# Shaping an antibody for a Roadblock/LAMTOR2 domain

A surface that mixes oily and charged side chains poses an awkward problem: a binder must cover the hydrocarbon without stranding the charges away from water. This site, on a Roadblock/LAMTOR2 domain-containing protein from a Euryarchaeota archaeon, is mostly helical, with leucines and valines lying among arginines and glutamates. The binder was an antibody Fv, which a script mutated in successive trials, each starting from the running best. All structures and outcomes here were computed, with nothing measured in a laboratory.

Target sequence: MADVPPVLSVRPQSLTRVSEILSGLRRLPGVDGAALARMDGVMVAQILNRTVDHRRVASVSAGLVQTSNMAAQEIGRREASHTIVATAEGDIVVRQVGEDFALAVILRPEANLGLVLLHIGRASEELRVVLGSAAP

Starting design: VH: DVKLVESGGGLVKPGGSLKLSCAASGFTFSSYWMSWVRQTPEKRLEWVAIISSDGDEQYYSDSVKGRFTISRDNAKNTLYLQMSSLKSEDTAMYYCTRIGSFSTGKFGMDYWGQGTSVTVSS VL: DIQMTQSPASLSASVGETVTITCRASGNIDGFLAWYQQKQGKSPQLLVYNANNLADGVPSRFSGSGSGTQYSLKINSLQPEDFGSYYCQHYGGTSSTFGGGTKLEIK

Folding the sequences together gives this model.
């Protein structure tokens, strides 16, 4: 039986804060939804349209982070800052949060990608702090 | 309640230096991006500098770049602005501001201090 | 850099009137805009974020609107406490630009 790497548990208090941050992302102009997944493909929290298969979003997001980091390493770089999947219905932005998580942000067609990307960077920093916090 | 209290303003001659401080309380300081905004005697608001929550990123308006340094000490819940090579056009009320977090969802500068006055005059 | 043109620079109105203040951005800011109120002798306070969301405690007589490069703050049925200065602000994540301000005075 192959060993499965340890997966970082997310404490219940941290899940509440994560959900609040995802809700804040949804309030940004041009953002349609957001999800946070573990790098093993398991969903942590989400604010997604009900027509979206949440489990597949989590696994695909983790895979995109992995593949993007591999591509960066193939050309001598450490990691990708983010990945953009361009679609006619709007872009999807995926980025790593810390070592163990992937953030996906779903954009509407009218979104200002440049402005949204800057704010996604701020949200990723907030998520990293919450996911790395230890209770006393 | 959220509270931001600036200090360190005063009268200084052109070319001089000052260090402003902002004491923060009532929130988790290390979770918020912070900013300095100044209000000129003509009542215009001008953004001065922004700093990330962990302090690793700093951004400056063109008018102060190279002369001012924004910093923070998260252990002391304090934001700083080191000003040097001061000019008469730096005369203003300087406000410490909190930039709304994604946890609150209230974007923009959701809390402002009372300000500290800086006058640059020969 | 985005520049914000705010108008009018000053405005006189009576209690009970409805007023509108506008901001025009030099480039598309797509709702990344806030409005602030500054009463005489006080620091600014957030009124509106993301163009049309009221901050906590802001009366419903205030409303923000706009998209792209054109934005407005409307104050219905002015009250005595509404007189003061108003500023719009574009926030671009790592930088910020304020409008020139509008002084709203009692007629």
């Amino acid at each position: 039986m192959a060993d499965v790497p340890p997966v970082l548990s997310v404490r219940p208090q941290s899940l509440t804060r994560v959900s609040e941050i995802l809700s804040g992302l949804r309030r940004l102009p041009g953002v349609d939804g957001a999800a946070l997944a573990r790098m093993d493909g398991v969903m942590v929290a989400q604010i997604l349209n009900r027509t979206v298969d949440h489990r597949r979003v989590a696994s695909v997001s983790a895979g995109l982070v992995q593949t993007s980091n591999m591509a960066a390493q193939e050309i001598g770089r450490r990691e990708a800052s983010h990945t953009i999947v361009a679609t006619a219905e709007g872009d999807i932005v995926v980025r790593q949060v810390g070592e163990d998580f992937a953030l996906a942000v779903i954009l509407r067609p009218e979104a200002n990608l440049g402005l949204v990307l800057l704010h996604i960077g701020r949200a990723s920093e907030e998520l990293r702090v919450v996911l790395g916090s230890a209770a006393p | 309640d959220v509270k931001l209290v600036e200090s360190g303003g005063g009268l200084v001659k052109p070319g001089g230096s000052l260090k402003l401080s902002c004491a923060a309380s009532g929130f988790t300081f290390s979770s918020y991006w912070m900013s300095w905004v100044r209000q000129t005697p003509e009542k215009r608001l001008e953004w001065v500098a922004i700093i990330s929550s962990d302090g690793d990123e700093q951004y400056y308006s063109d008018s102060v770049k190279g002369r001012f340094t924004i910093s923070r000490d998260n252990a002391k819940n304090t934001l700083y602005l080191q000003m040097s090579s001061l000019k008469s056009e730096d005369t203003a009320m300087y406000y410490c501001t909190r930039i709304g977090s994604f946890s609150t969802g209230k974007f923009g500068m959701d809390y402002w201090g009372q300000g500290t006055s800086v006058t640059v005059s020969s | 850099d985005i520049q914000m043109t705010q108008s009018p620079a000053s405005l006189s109105a009576s209690v009970g009137e409805t007023v509108t203040i506008t901001c025009r951005a030099s480039g598309n800011i797509d709702g990344f805009l806030a409005w602030y109120q500054q009463k005489q002798g006080k620091s600014p306070q957030l009124l509106v974020y993301n163009a049309n969301n009221l901050a906590d405690g802001v009366p419903s007589r205030f409303s923000g609107s706009g998209s792209g490069t054109q934005y407005s703050l409307k104050i219905n049925s002015l009250q005595p406490e509404d007189f003061g200065s108003y500023y719009c602000q574009h926030y671009g994540g790592t930088s910020s630009t304020f409008g020139g301000g509008t002084k709203l005075e009692i007629k």

HC and LC mark the antibody's heavy and light chains, and residues with neither label belong to the target. Numbering is sequential along each chain.

Trial 1. HC S101T was paired with LC F32M. HC Ser101 had only grazed target Arg122 and Glu126, while LC Phe32 lay against Pro29, Leu115, Val116 and His119. The modelled interface deteriorated sharply, and the antibody could no longer be placed reliably. A flexible methionine may have been a poor substitute for a flat ring, though the threonine could also have contributed.

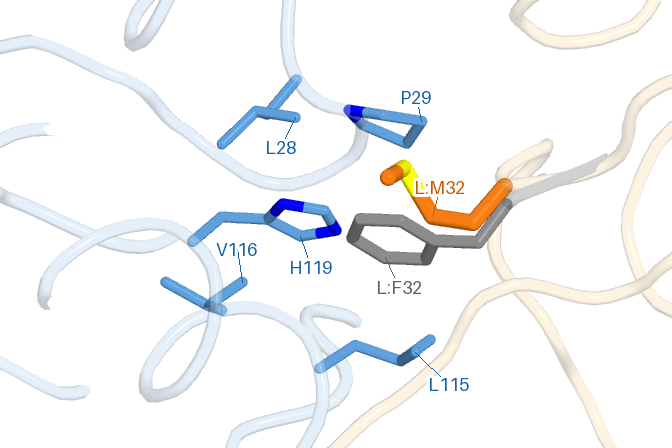
LC F32M beside target Pro29, Leu115, Val116 and His119, with the old side chain gray, the new one orange and the target's residues blue. Dashes in these pictures mark polar contacts in a single prediction; some don't hold up in repeat predictions, and the text doesn't count them.

Trial 2. HC G100Y/S101Y/F102H rewrote part of CDR-H3. HC Gly100 had made a backbone hydrogen bond with target Arg122, and HC Ser101 touched little. HC Phe102 nestled among target Ile21, Gly24, Leu25, Leu28, His119, Arg122, Ala123 and Glu126. Predicted affinity fell steeply, leaving no trustworthy binding geometry. The tyrosines may have crowded the loop, and histidine was probably too polar for that largely hydrophobic pocket.

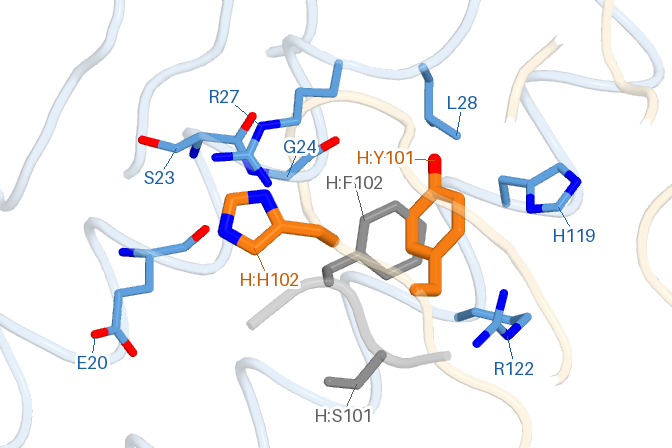
HC F102H and S101Y overlaid on the earlier pose, near target Gly24, Arg27, Leu28, His119 and Arg122.

Trial 3. HC W33N replaced a CDR-H1 tryptophan that rested on target Arg122 and hydrogen-bonded to Glu125. This single mutation scored far below the running best, with no dependable complex to inspect. An indole can lie against arginine while donating a hydrogen bond, and asparagine likely lacked the surface and reach to do the same.

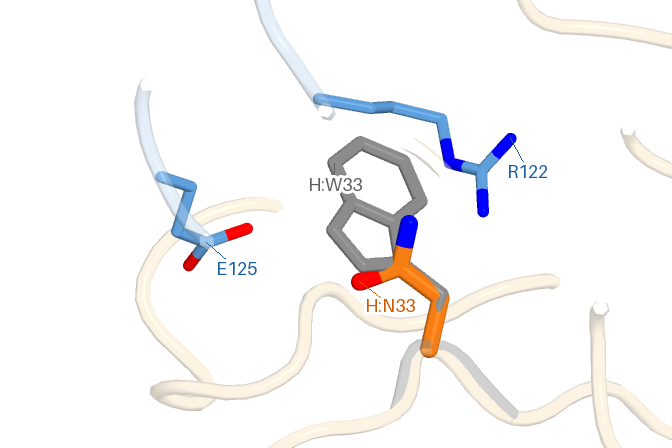
HC W33N superimposed on the earlier pose, with target Arg122 and Glu125.

Trial 4. HC S103A came with LC Y49Q. The CDR-H3 serine had formed a backbone hydrogen bond with target Glu126, whereas the framework tyrosine had no consistent target contact. Predicted affinity rose, and both mutations entered the running best. HC Ala103 merely brushed Glu20, Ile21 and Glu126, and LC Gln49 made no lasting contact either, so the contacts did not explain the gain.

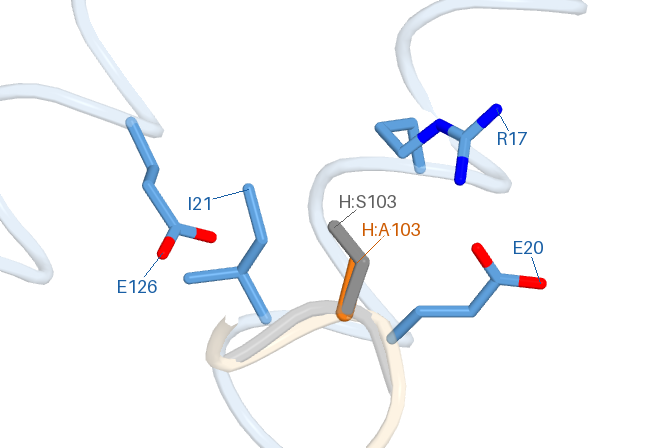
HC S103A with target Arg17, Glu20, Ile21 and Glu126.

Trial 5. LC I29W changed a CDR-L1 residue that only skimmed target Leu115. The mutation was predicted to weaken binding greatly, and the antibody's placement became uncertain. So faint a contact could hardly account for this. Perhaps the isoleucine supported the loop from within, where tryptophan did not fit.

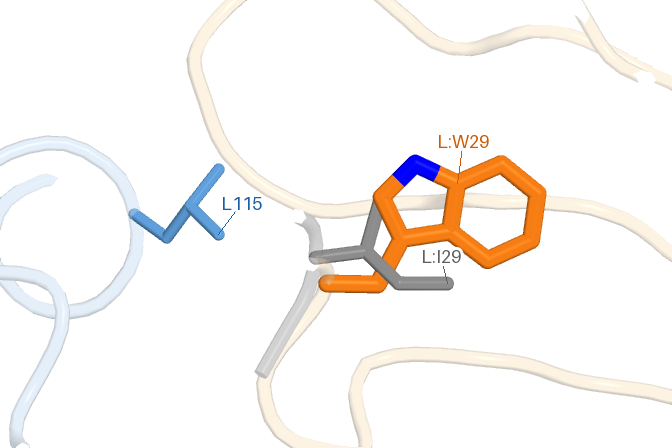
LC I29W next to target Leu115.

Trial 6. HC D54N was combined with LC D30E/T94G. In the running best, HC Asp54 in CDR-H2 lightly touched target Arg128, and LC Thr94 in CDR-L3 grazed Leu118. LC Asp30 in CDR-L1 sat against Asn112 and hydrogen-bonded to it. The variant scored far below the running best and gave no convincing complex. Glutamate's extra methylene might have misaligned the bond to Asn112, but the three effects could not be separated.

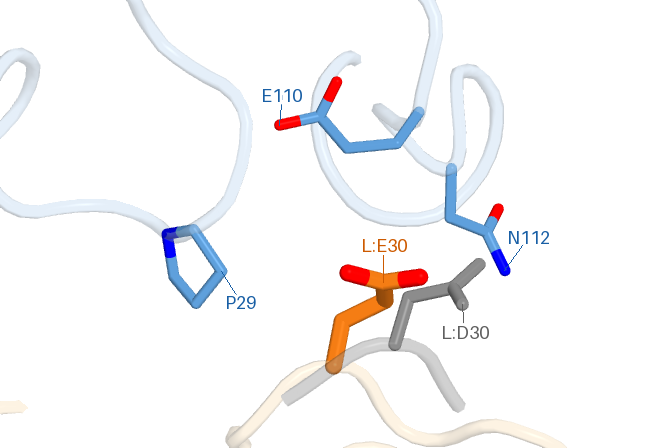
LC D30E with target Pro29, Glu110 and Asn112.

Trial 7. HC E57R/F102K and LC D30A all shifted the charge in the positive direction. HC Glu57 in CDR-H2 had no regular target partner, HC Phe102 filled its pocket, and LC Asp30 bonded to target Asn112. The modelled interface deteriorated severely, leaving new contacts unresolved. Burying a charged lysine among leucines was one plausible cost, and losing the bond to Asn112 another.

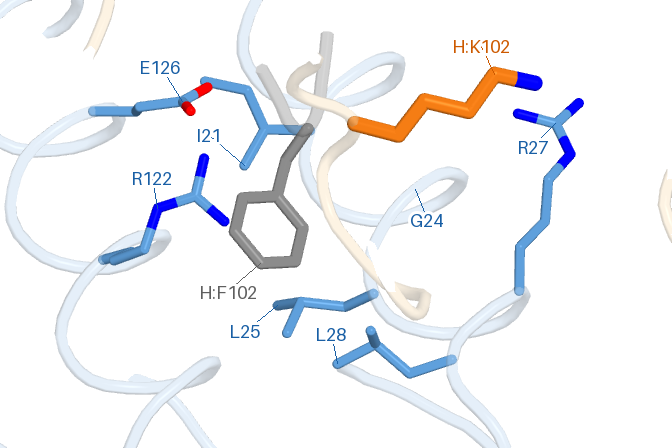
HC F102K overlaid on the earlier pose, among target Ile21, Leu25, Leu28, Arg122 and Glu126.

Trial 8. LC D30F, on its own, exchanged the hydrogen-bonding partner of target Asn112 for an aromatic ring. Predicted affinity fell a long way, and no reliable arrangement emerged. Phenylalanine is bulky and its side chain cannot replace that bond, which suggested that this position needed aspartate's short, polar shape.

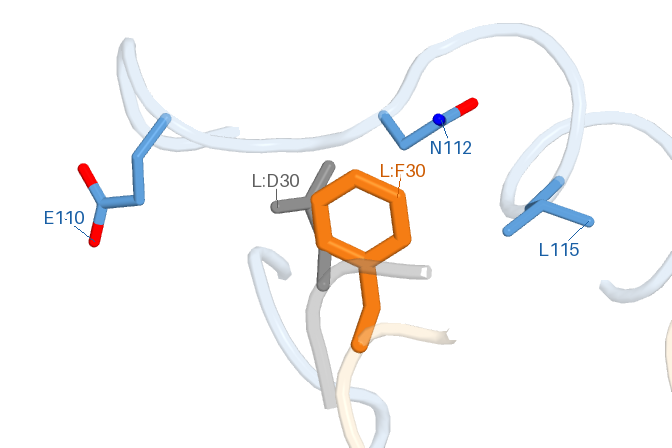
LC D30F beside target Glu110, Asn112 and Leu115.

Trial 9. HC W33T accompanied LC N50Y/G93N. HC Trp33 had leaned on target Arg122. LC Asn50 in CDR-L2 touched Pro29 and hydrogen-bonded to the backbone of Arg27, while LC Gly93 in CDR-L3 brushed Leu118, His119 and Arg122. Together the mutations were predicted to weaken binding drastically, and the binding mode was left undefined. Given trial 3, losing the tryptophan may have been enough.

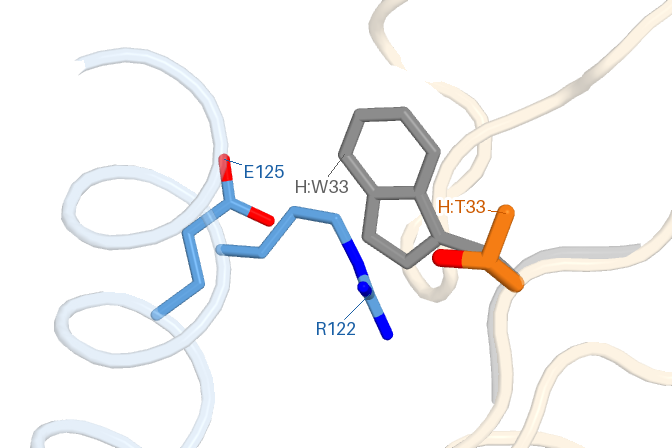
HC W33T placed on the earlier pose, with target Arg122 and Glu125.

Trial 10. HC S31Y enlarged a CDR-H1 serine that had no persistent contact with the target. The modelled interface improved, and the mutation was carried forward. HC Tyr31 now reached target Arg17 and Val129. In CDR-H3, HC Ser101 gained hydrogen bonds to Arg17 and Glu126, and HC Ala103 settled against Glu20. The ring apparently extended the interface, and may have steadied Arg17 for the neighbouring loop.

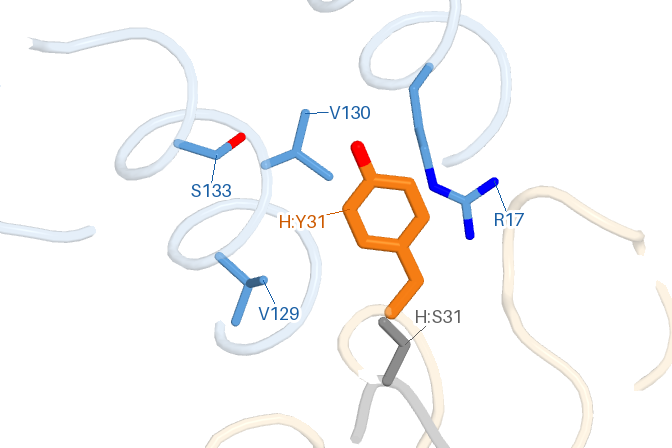
HC S31Y with target Arg17, Val129, Val130 and Ser133.

Trial 11. HC G100S was joined by LC F32Y/G93V. HC Gly100 and LC Gly93 had made backbone hydrogen bonds with target Arg122 and His119, respectively, and LC Phe32 covered Pro29, Leu115, Val116 and His119. The trio scored above the running best and replaced it. HC Ser100 kept its backbone bond. LC Tyr32 traded Val116 for Leu28 and added a hydrogen bond to the backbone of Pro29. LC Val93 pressed against Leu118, His119 and Arg122 in place of glycine's bond, while HC Phe107 lost contact with Gly24. The added packing and new hydrogen bond probably outweighed the losses, though no single mutation could be credited.

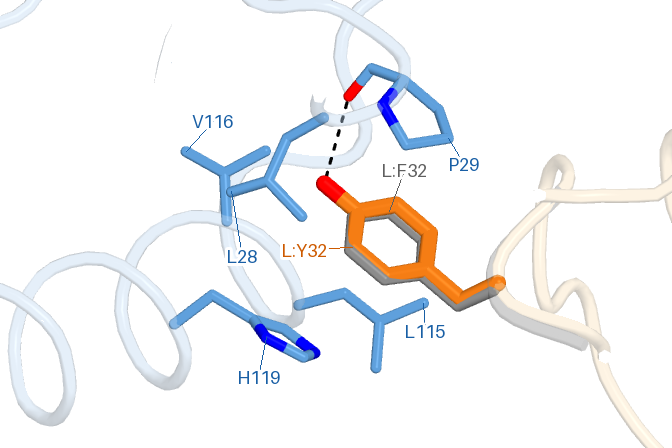
LC F32Y among target Leu28, Pro29, Leu115, Val116 and His119.

Trial 12. HC S100D/F102Y altered the serine bonded to target Arg122 and the phenylalanine in the pocket around Leu25, Leu28 and Ala123. Predicted affinity fell heavily, and the complex could not be modelled with confidence. The pocket may have had neither room nor a partner for a hydroxyl, or the aspartate's charge may have disturbed the loop.

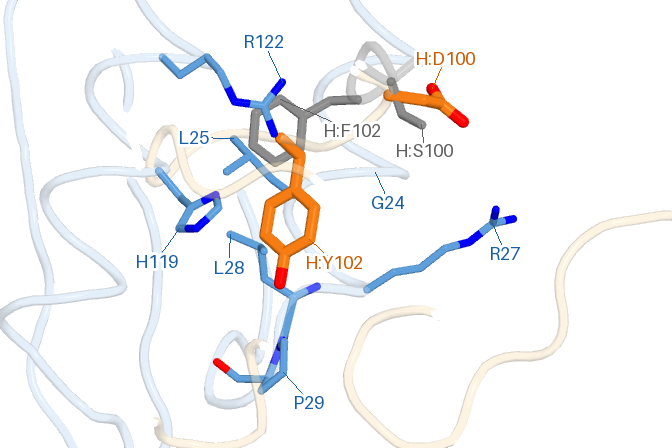
HC F102Y and S100D overlaid on the earlier pose, near target Gly24, Leu25, Leu28, His119 and Arg122.

Trial 13. LC I29R/D30G/Y91L spanned two loops. LC Ile29 had skimmed target Leu115, LC Asp30 bonded to Asn112, and LC Tyr91 in CDR-L3 met His119 through packing and a backbone hydrogen bond. The modelled interface deteriorated greatly, with no clear placement for the antibody. Both CDR-L1 positions had already proved sensitive alone, so disruption of that loop seemed likely, and the leucine's role remained unknown.

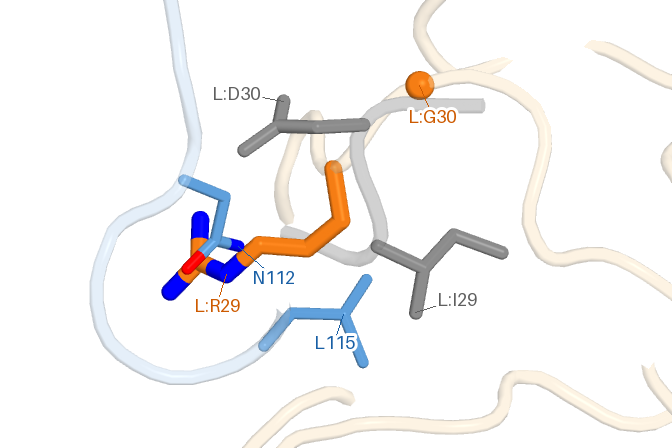
LC D30G and I29R beside target Asn112 and Leu115.

Trial 14. HC D54S/F102L changed the pocket phenylalanine and an aspartate that now formed a salt bridge with target Arg128 and a backbone hydrogen bond with the like-charged Glu125. The pair scored below the running best and was not kept. HC Ser54 retained the backbone bond and added another hydrogen bond to Glu125, but gave up the salt bridge. HC Leu102 still touched Leu25, Leu28, Arg122 and Ala123, yet lost Ile21, Gly24, His119 and a backbone bond with Glu126. Contacts also shifted elsewhere: HC Thr104 gained a backbone bond with Arg27, for example, while LC Asp30 lost its bond to Asn112. Leucine probably suited the pocket's chemistry but underfilled it, although the missing salt bridge could also explain the decline.

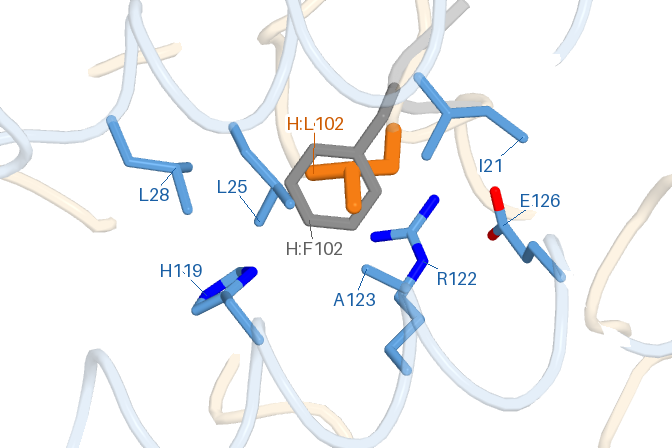
HC F102L among target Ile21, Leu25, Leu28, His119, Arg122 and Ala123.

The best design overall came from trial 11. It carried HC S31Y/G100S/S103A and LC F32Y/Y49Q/G93V, had a confidently modelled interface, and scored far above the starting antibody.

Final design: VH: DVKLVESGGGLVKPGGSLKLSCAASGFTFSYYWMSWVRQTPEKRLEWVAIISSDGDEQYYSDSVKGRFTISRDNAKNTLYLQMSSLKSEDTAMYYCTRISSFATGKFGMDYWGQGTSVTVSS VL: DIQMTQSPASLSASVGETVTITCRASGNIDGYLAWYQQKQGKSPQLLVQNANNLADGVPSRFSGSGSGTQYSLKINSLQPEDFGSYYCQHYGVTSSTFGGGTKLEIK

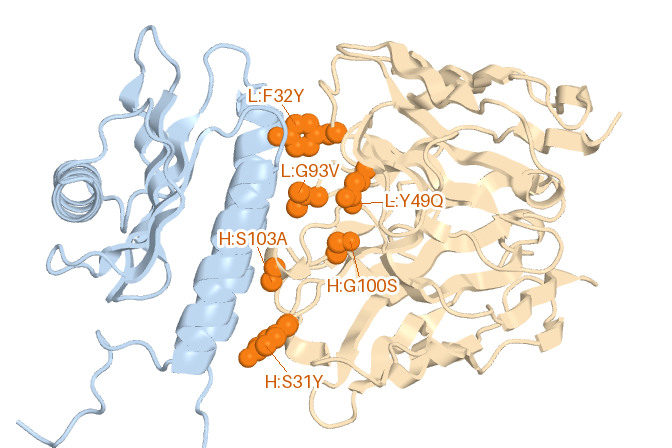
The whole final complex, with the target pale blue, the binder pale orange and the side chains that differ from the start as orange spheres.

For this target, the predictions favor aromatic packing supported by well-placed polar groups. At the centre, HC Phe102 fills the pocket lined by target Ile21, Leu25, Leu28 and Ala123, and HC Trp33 serves both Arg122 and Glu125. Around them, the favored design has tyrosine at HC 31 to reach Arg17 and Val129, tyrosine at LC 32 over Pro29 and Leu115, and a compact hydrophobic valine at LC 93. Short polar side chains complete the fit: LC Asp30 for Asn112, LC Asn50 for the Arg27 backbone, and HC Asp54 for Arg128.

The predictions argue most directly against shrinking HC Trp33 or putting large rings at LC 29 and LC 30. They also disfavor polar, charged or smaller replacements for HC Phe102, and bulk or charge at HC 100, although those changes were only tried alongside others. The more promising course is to preserve these anchors and add packing from nearby positions that make little contact.